Editing a minibinder against a DUF4440 domain-containing protein

The surface that this binder covers runs from a helix bearing aromatic and aliphatic side chains, across a stretch of strands where hydrophobic and charged residues mix, to a proline-rich tail. It belongs to a DUF4440 domain-containing protein from Actinomycetota, and the binder is a minibinder of 64 residues. Every structure and effect on binding described here is a prediction, presumably a reasonable guess, but never a measurement.

Target sequence: MDATAGIHEGNEKFKRAVREADSATPPSLYTRDGKILPPNADAVSGSDSIADFWESFFELGITEARPVTQEVIPMGEYALEVGEFSVFSKDDLVDRGKIMVLWKKEDGVWKMHRDTWNSSVPLPEP

Starting binder: GVRPNFNPEVQRRILKAIKKDLAADGSLTDDERRTAFRKARNALVGPENDISDEELDALWESLN

The binder's N-terminal loop lies against the target helix and the loop around target Asn40. Its first helix passes target Val121, Val94, Asp92 and Lys90, and its second helix approaches target Leu60. Each step applies edits to the running best, initially the starting design. Edited residues always belong to the binder, and the partners they touch belong to the target.

The first step combines N7D and R13E. Asn7 hydrogen-bonds to the backbone of target Val121 and rests on Leu123, while Arg13 lies across Val94 and Val121. Computed binding goes down sharply, and the variant has no reliable placement on the target. Both edits add negative charge to a binder facing an already acidic surface, so repulsion is plausible, though neither edit can be singled out.

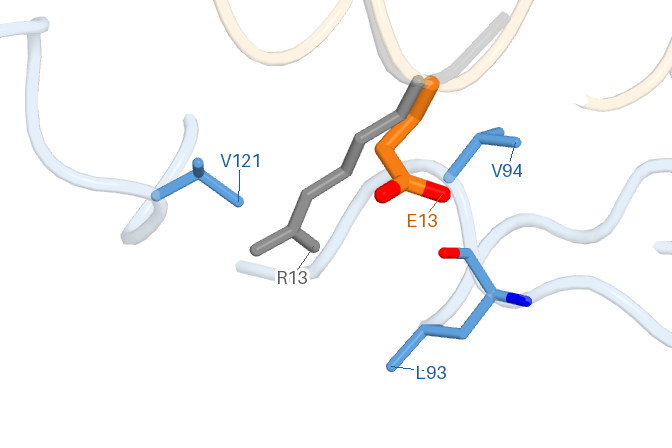
R13E laid onto the earlier pose near target Leu93, Val94 and Val121, with the old side chain gray, the new one orange and target residues blue. Only one of the repeated predictions is pictured each time, with dashes for its possible hydrogen bonds; the description keeps to bonds found in a majority of the models.

Next come V10R and K20N. Val10 sits against target Asp95 and Val121, and Lys20 forms a salt bridge with Asp92. This pair underperforms badly in silico, leaving the binding geometry uncertain. Arginine may be too long and polar for the valine's place, and neutral asparagine cannot keep a salt bridge.

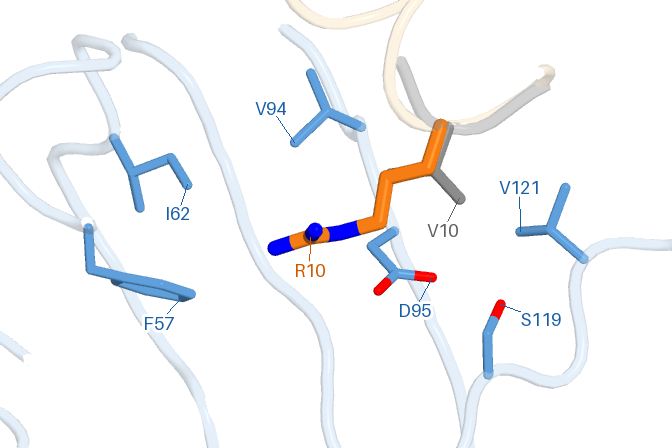
V10R laid onto the earlier pose, among target residues including Phe57, Asp95 and Val121.

The third step makes N7S, at the asparagine bonded to the target's Val121 backbone, and I14L, at an isoleucine resting on Val94. The modelled interface deteriorates severely, and no dependable pose emerges. Both edits look conservative, but serine may be too short for the hydrogen bond, and leucine branches at a different carbon from isoleucine.

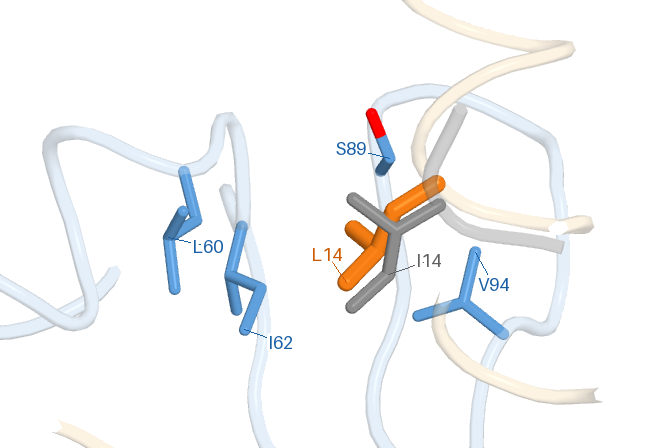
I14L with target Leu60, Ile62, Ser89 and Val94.

F6N and A43L follow. Phe6 lies against target Phe57 and Leu60, whereas Ala43 only grazes Leu60. Together the edits are predicted to destabilize the complex. Asn6 hydrogen-bonds to the backbone of target Asn40, and Leu43 reaches Glu59 and Leu60. Binder Pro4 and Ile18 gain contact with Leu60, but Pro4 leaves target Phe53 and Phe57, and binder Asn5 loses a hydrogen bond to the Asn40 backbone. Removing the aromatic ring probably unseats the loop from the hydrophobic face of the target helix.

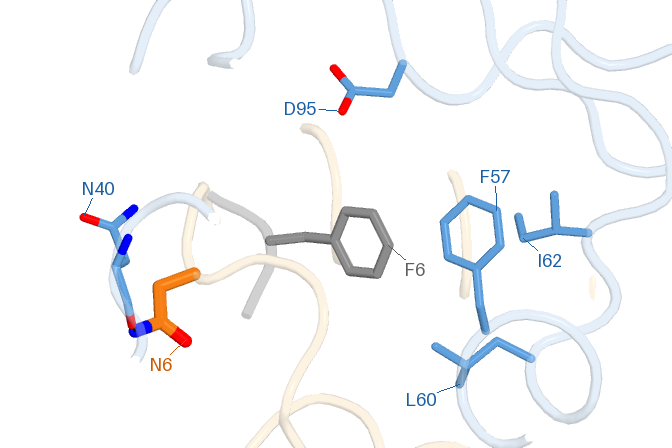
F6N among target residues including Asn40, Phe57 and Leu60.

The fifth step pairs N5R with A40T. Asn5 hydrogen-bonds with target Asn40, and the binder's own Ala40 just brushes target Leu60. Computed binding goes up, and both edits enter the running best. Arg5 lies against Asn40 without the former hydrogen bonds, while Thr40 makes fuller contact with Leu60. Closer packing there may explain the gain, as may added positive charge near an acidic target, but the two effects cannot be separated.

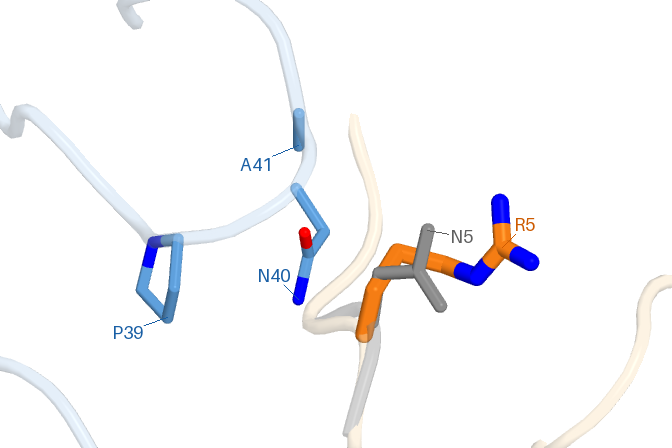
N5R beside target Pro39, Asn40 and Ala41.

V2A and I14M are then tried together. Val2 nestles among target Asp42, Val44 and Phe53, and Ile14 meets Val94. The variant underperforms by a wide margin in silico. Met14 still touches Val94, but Ala2 holds no lasting contact, and binder Pro4 comes away from target Ser56 and Phe57. This suggests that Val2 pins down the N-terminal loop, although the more flexible methionine may also carry a cost.

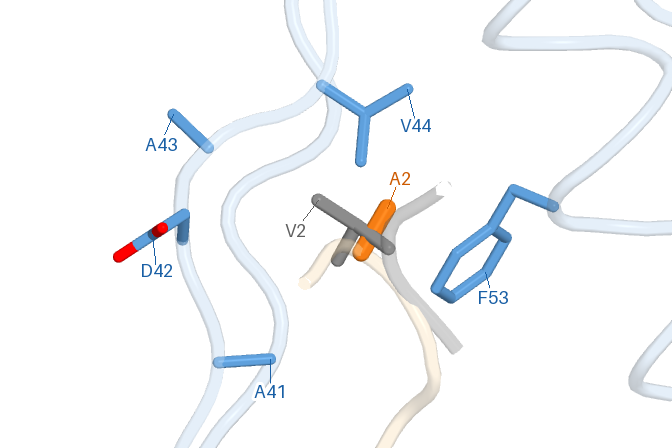
V2A with target Ala41 through Val44 and Phe53.

The seventh step returns to N7S, now with A43M. Asn7 engages the target's Val121 backbone and Leu123, and Ala43 lies at the fringe of Leu60. The modelled interface deteriorates. Ser7 lacks the hydrogen bond and scarcely reaches Leu123, while binder Val2 and Pro8 lose target Phe53 and Pro124, respectively. Met43 adds contact with Glu59 and Leu60, as leucine does, again with no net benefit. Since both variants carrying Ser7 fall behind, the asparagine's hydrogen bond probably matters.

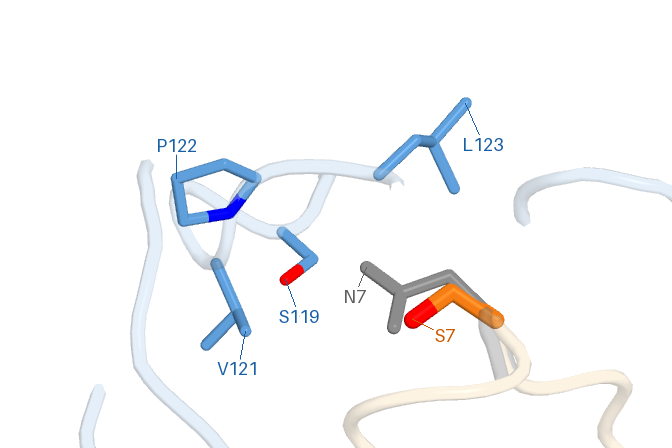
N7S near target Ser119, Val121, Pro122 and Leu123.

S52P changes a loop serine that has no persistent partner on the target. Computed binding stays about the same, and the edit is not kept. Pro52 is likewise out of contact, and the loop apparently accepts a stiffer backbone.

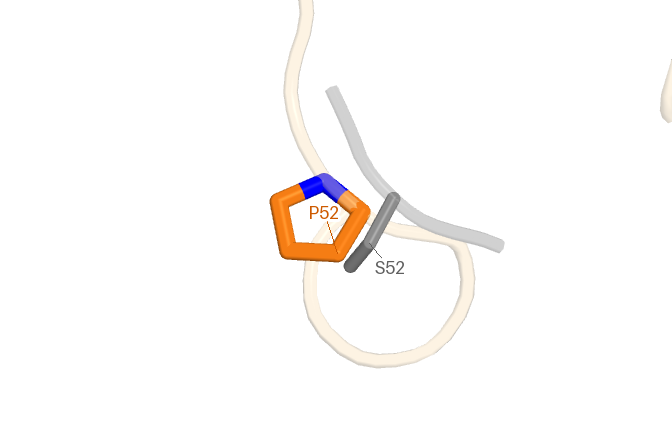
S52P, with no target residue near enough to be drawn.

In the ninth step, D21R reverses the charge of an aspartate that lies against target Lys90 and forms a salt bridge with it. The variant outperforms the running best in silico and takes its place, so N5R, A40T and D21R are now carried forward. Arg21 still touches Lys90, and it hydrogen-bonds to Ser89 and the backbone of Gly61. The gain belongs to this edit alone. Arginine's reach and hydrogen-bond donors seem to be worth more than the salt bridge they displace.

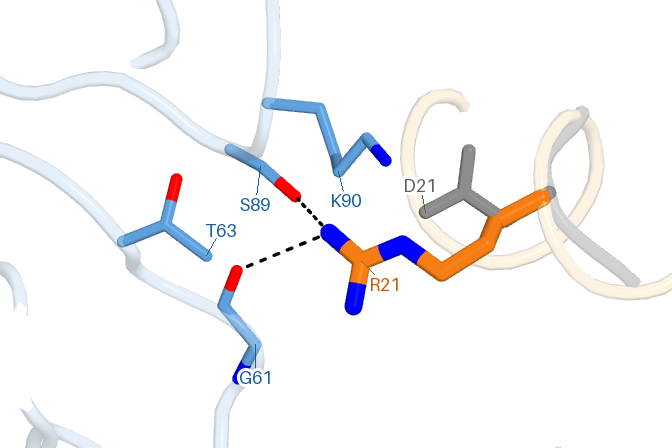
D21R with target Gly61, Thr63, Ser89 and Lys90.

R21E and T40V come next, replacing the arginine bonded to target Gly61 and Ser89 and the threonine on Leu60. They are predicted to destabilize the complex greatly. Glu21 keeps contact with Lys90 but makes neither hydrogen bond, and Val40 still meets Leu60. A carboxylate cannot donate to a backbone carbonyl, so R21E is the likelier cause, though losing the threonine hydroxyl could contribute.

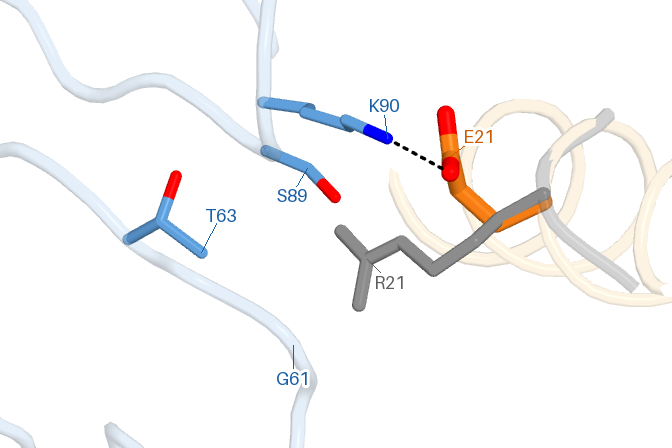
R21E with target Gly61, Thr63, Ser89 and Lys90.

The eleventh step introduces A17K and L44W. Ala17 sits against target Asp92, and binder Leu44 against target Leu60. Computed binding goes down steeply, and the binder can no longer be placed with confidence. Lysine beside aspartate might seem attractive, but both edits enlarge side chains that already touch the target, and there may be no room for them.

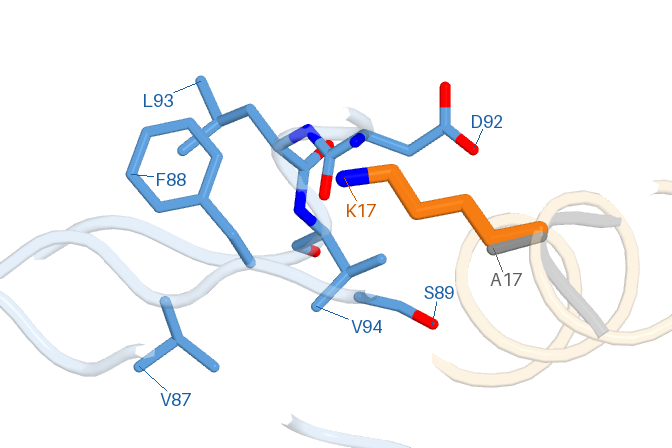
A17K laid onto the earlier pose, near target residues including Ser89, Asp92 and Val94.

R3K and A17V alter an arginine resting on target Ser56 and the same alanine at Asp92. The modelled interface deteriorates markedly. Lys3 only skims Ala41, Phe53 and Ser56, while Val17 retains Asp92. Elsewhere, binder Val2 loses target Asp42 and Phe53, and binder Arg21 loses its bond to target Gly61. A branched side chain at position 17 may lift the helix, or lysine may loosen the N-terminal loop, or both.

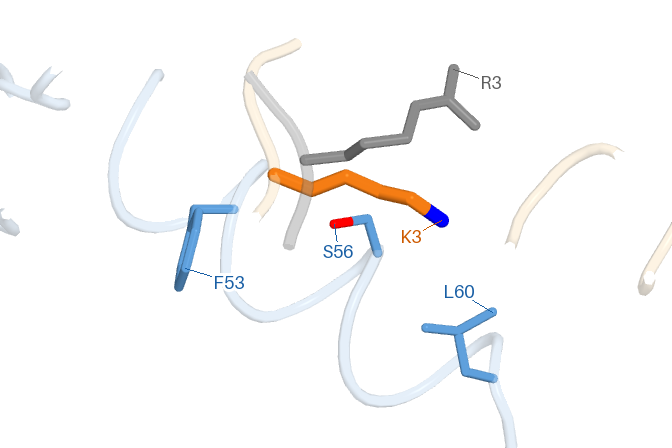
R3K beside target Phe53, Ser56 and Leu60.

The thirteenth step joins I18F to R21I. Ile18 has only glancing contact with target Leu60, Gly61 and Ser89, whereas Arg21 hydrogen-bonds to Gly61 and Ser89 and touches Lys90. In silico, the pair underperforms heavily. Phe18 merely brushes Leu60, and Ile21 keeps only Lys90. The whole binder shifts, pulling its Val2 from target Asp42 and Phe53 and its Pro4 from target Ser56. The lost hydrogen bonds and the bulkier ring could each contribute to that movement.

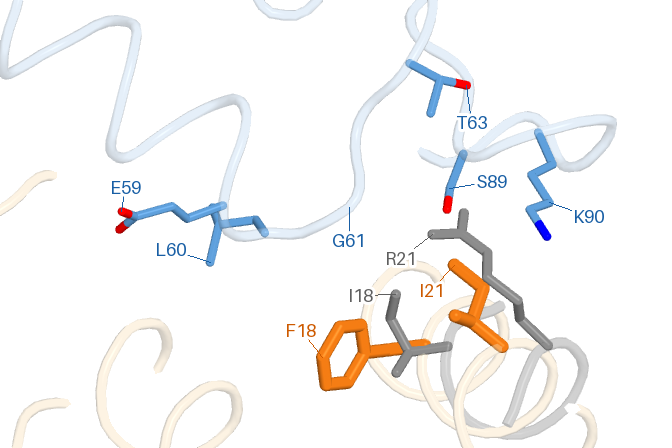
R21I and I18F among target residues including Leu60, Gly61, Ser89 and Lys90.

P8I replaces the proline that starts the first helix and touches target Pro124. The modelled interface is essentially as good as before, and the running best keeps its proline. Ile8 makes the same contact, which suggests that the ring itself is dispensable.

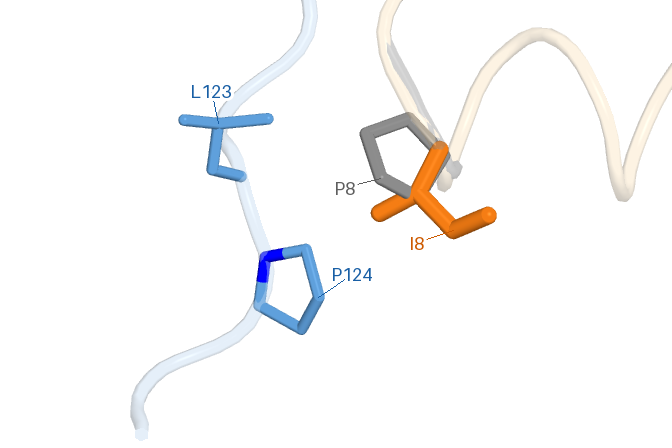
P8I next to target Leu123 and Pro124.

P8L and E9L then change that proline, on target Pro124, along with a glutamate lying against Val121. Computed binding goes down. Leu9 touches both Val121 and Pro124, but Leu8 hardly reaches Pro124. The contacts offer no clear explanation, since one is largely traded for another.

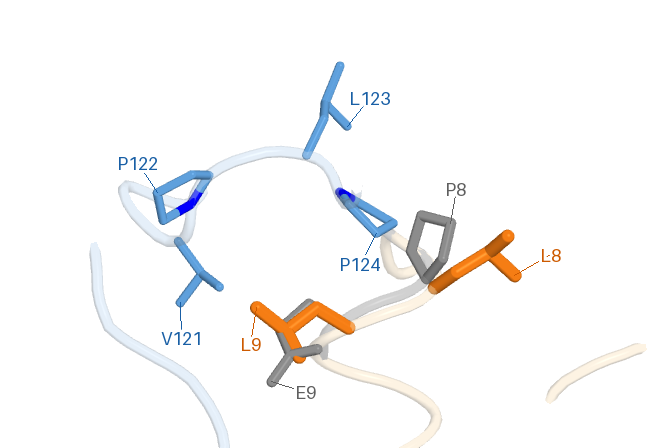
E9L and P8L along target Val121 through Pro124.

The sixteenth step makes T40W, at the binder threonine that meets target Leu60. The edit is predicted to destabilize the complex. Trp40 keeps Leu60 and also reaches Gly61, so wider contact does not ensure a better fit. The large indole may crowd the region where binder Arg21 meets the target backbone.

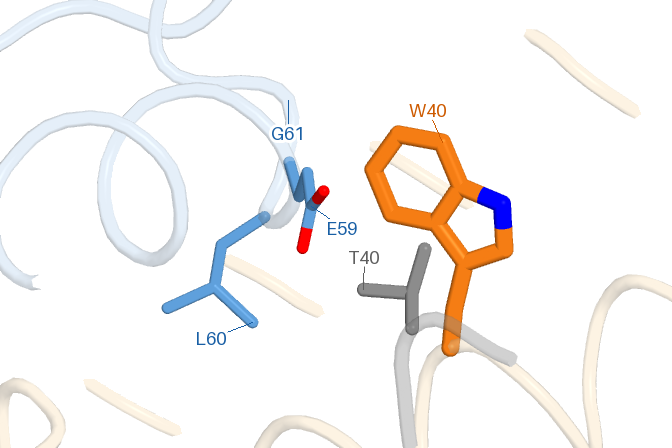
T40W with target Glu59, Leu60 and Gly61.

The best design overall carries N5R, A40T and D21R. It far outperforms the starting design in silico, and its interface is predicted with confidence.

Final binder: GVRPRFNPEVQRRILKAIKKRLAADGSLTDDERRTAFRKTRNALVGPENDISDEELDALWESLN

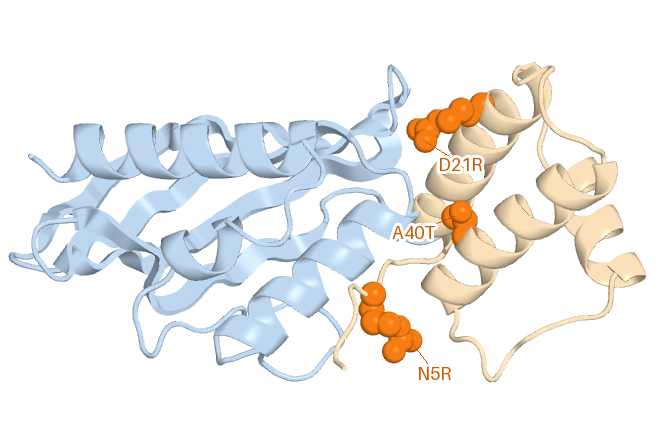
The whole final complex, with the target pale blue, the binder pale orange and the side chains that differ from the start as orange spheres.

Against this target, the predictions favor a binder whose N-terminal loop lays hydrophobic side chains, here Val2, Pro4 and Phe6, over target Phe53, Phe57 and Leu60, and whose Asn7 hydrogen-bonds to the backbone of target Val121. Along the first helix they favor keeping the branched Val10 and Ile14 and the long Arg13 over target Val94 and Val121, with a small Ala17 and a positive Lys20 at target Asp92. Most of these preferences are inferred from paired edits and remain tentative. The clearest is for arginine at binder position 21, a long hydrogen-bond donor that reaches target Gly61 and Ser89. Moderately sized binder residues, Thr40 and Leu44, suit target Leu60, and binder Arg5 is at least compatible with target Asn40. Binder positions 8 and 52 show some latitude.

The predictions disfavor tryptophan at binder position 40 and, less certainly, added bulk at binder positions 17, 18, 43 and 44. They also weigh against shrinking the loop's hydrophobic anchors and adding negative charge opposite this acidic surface.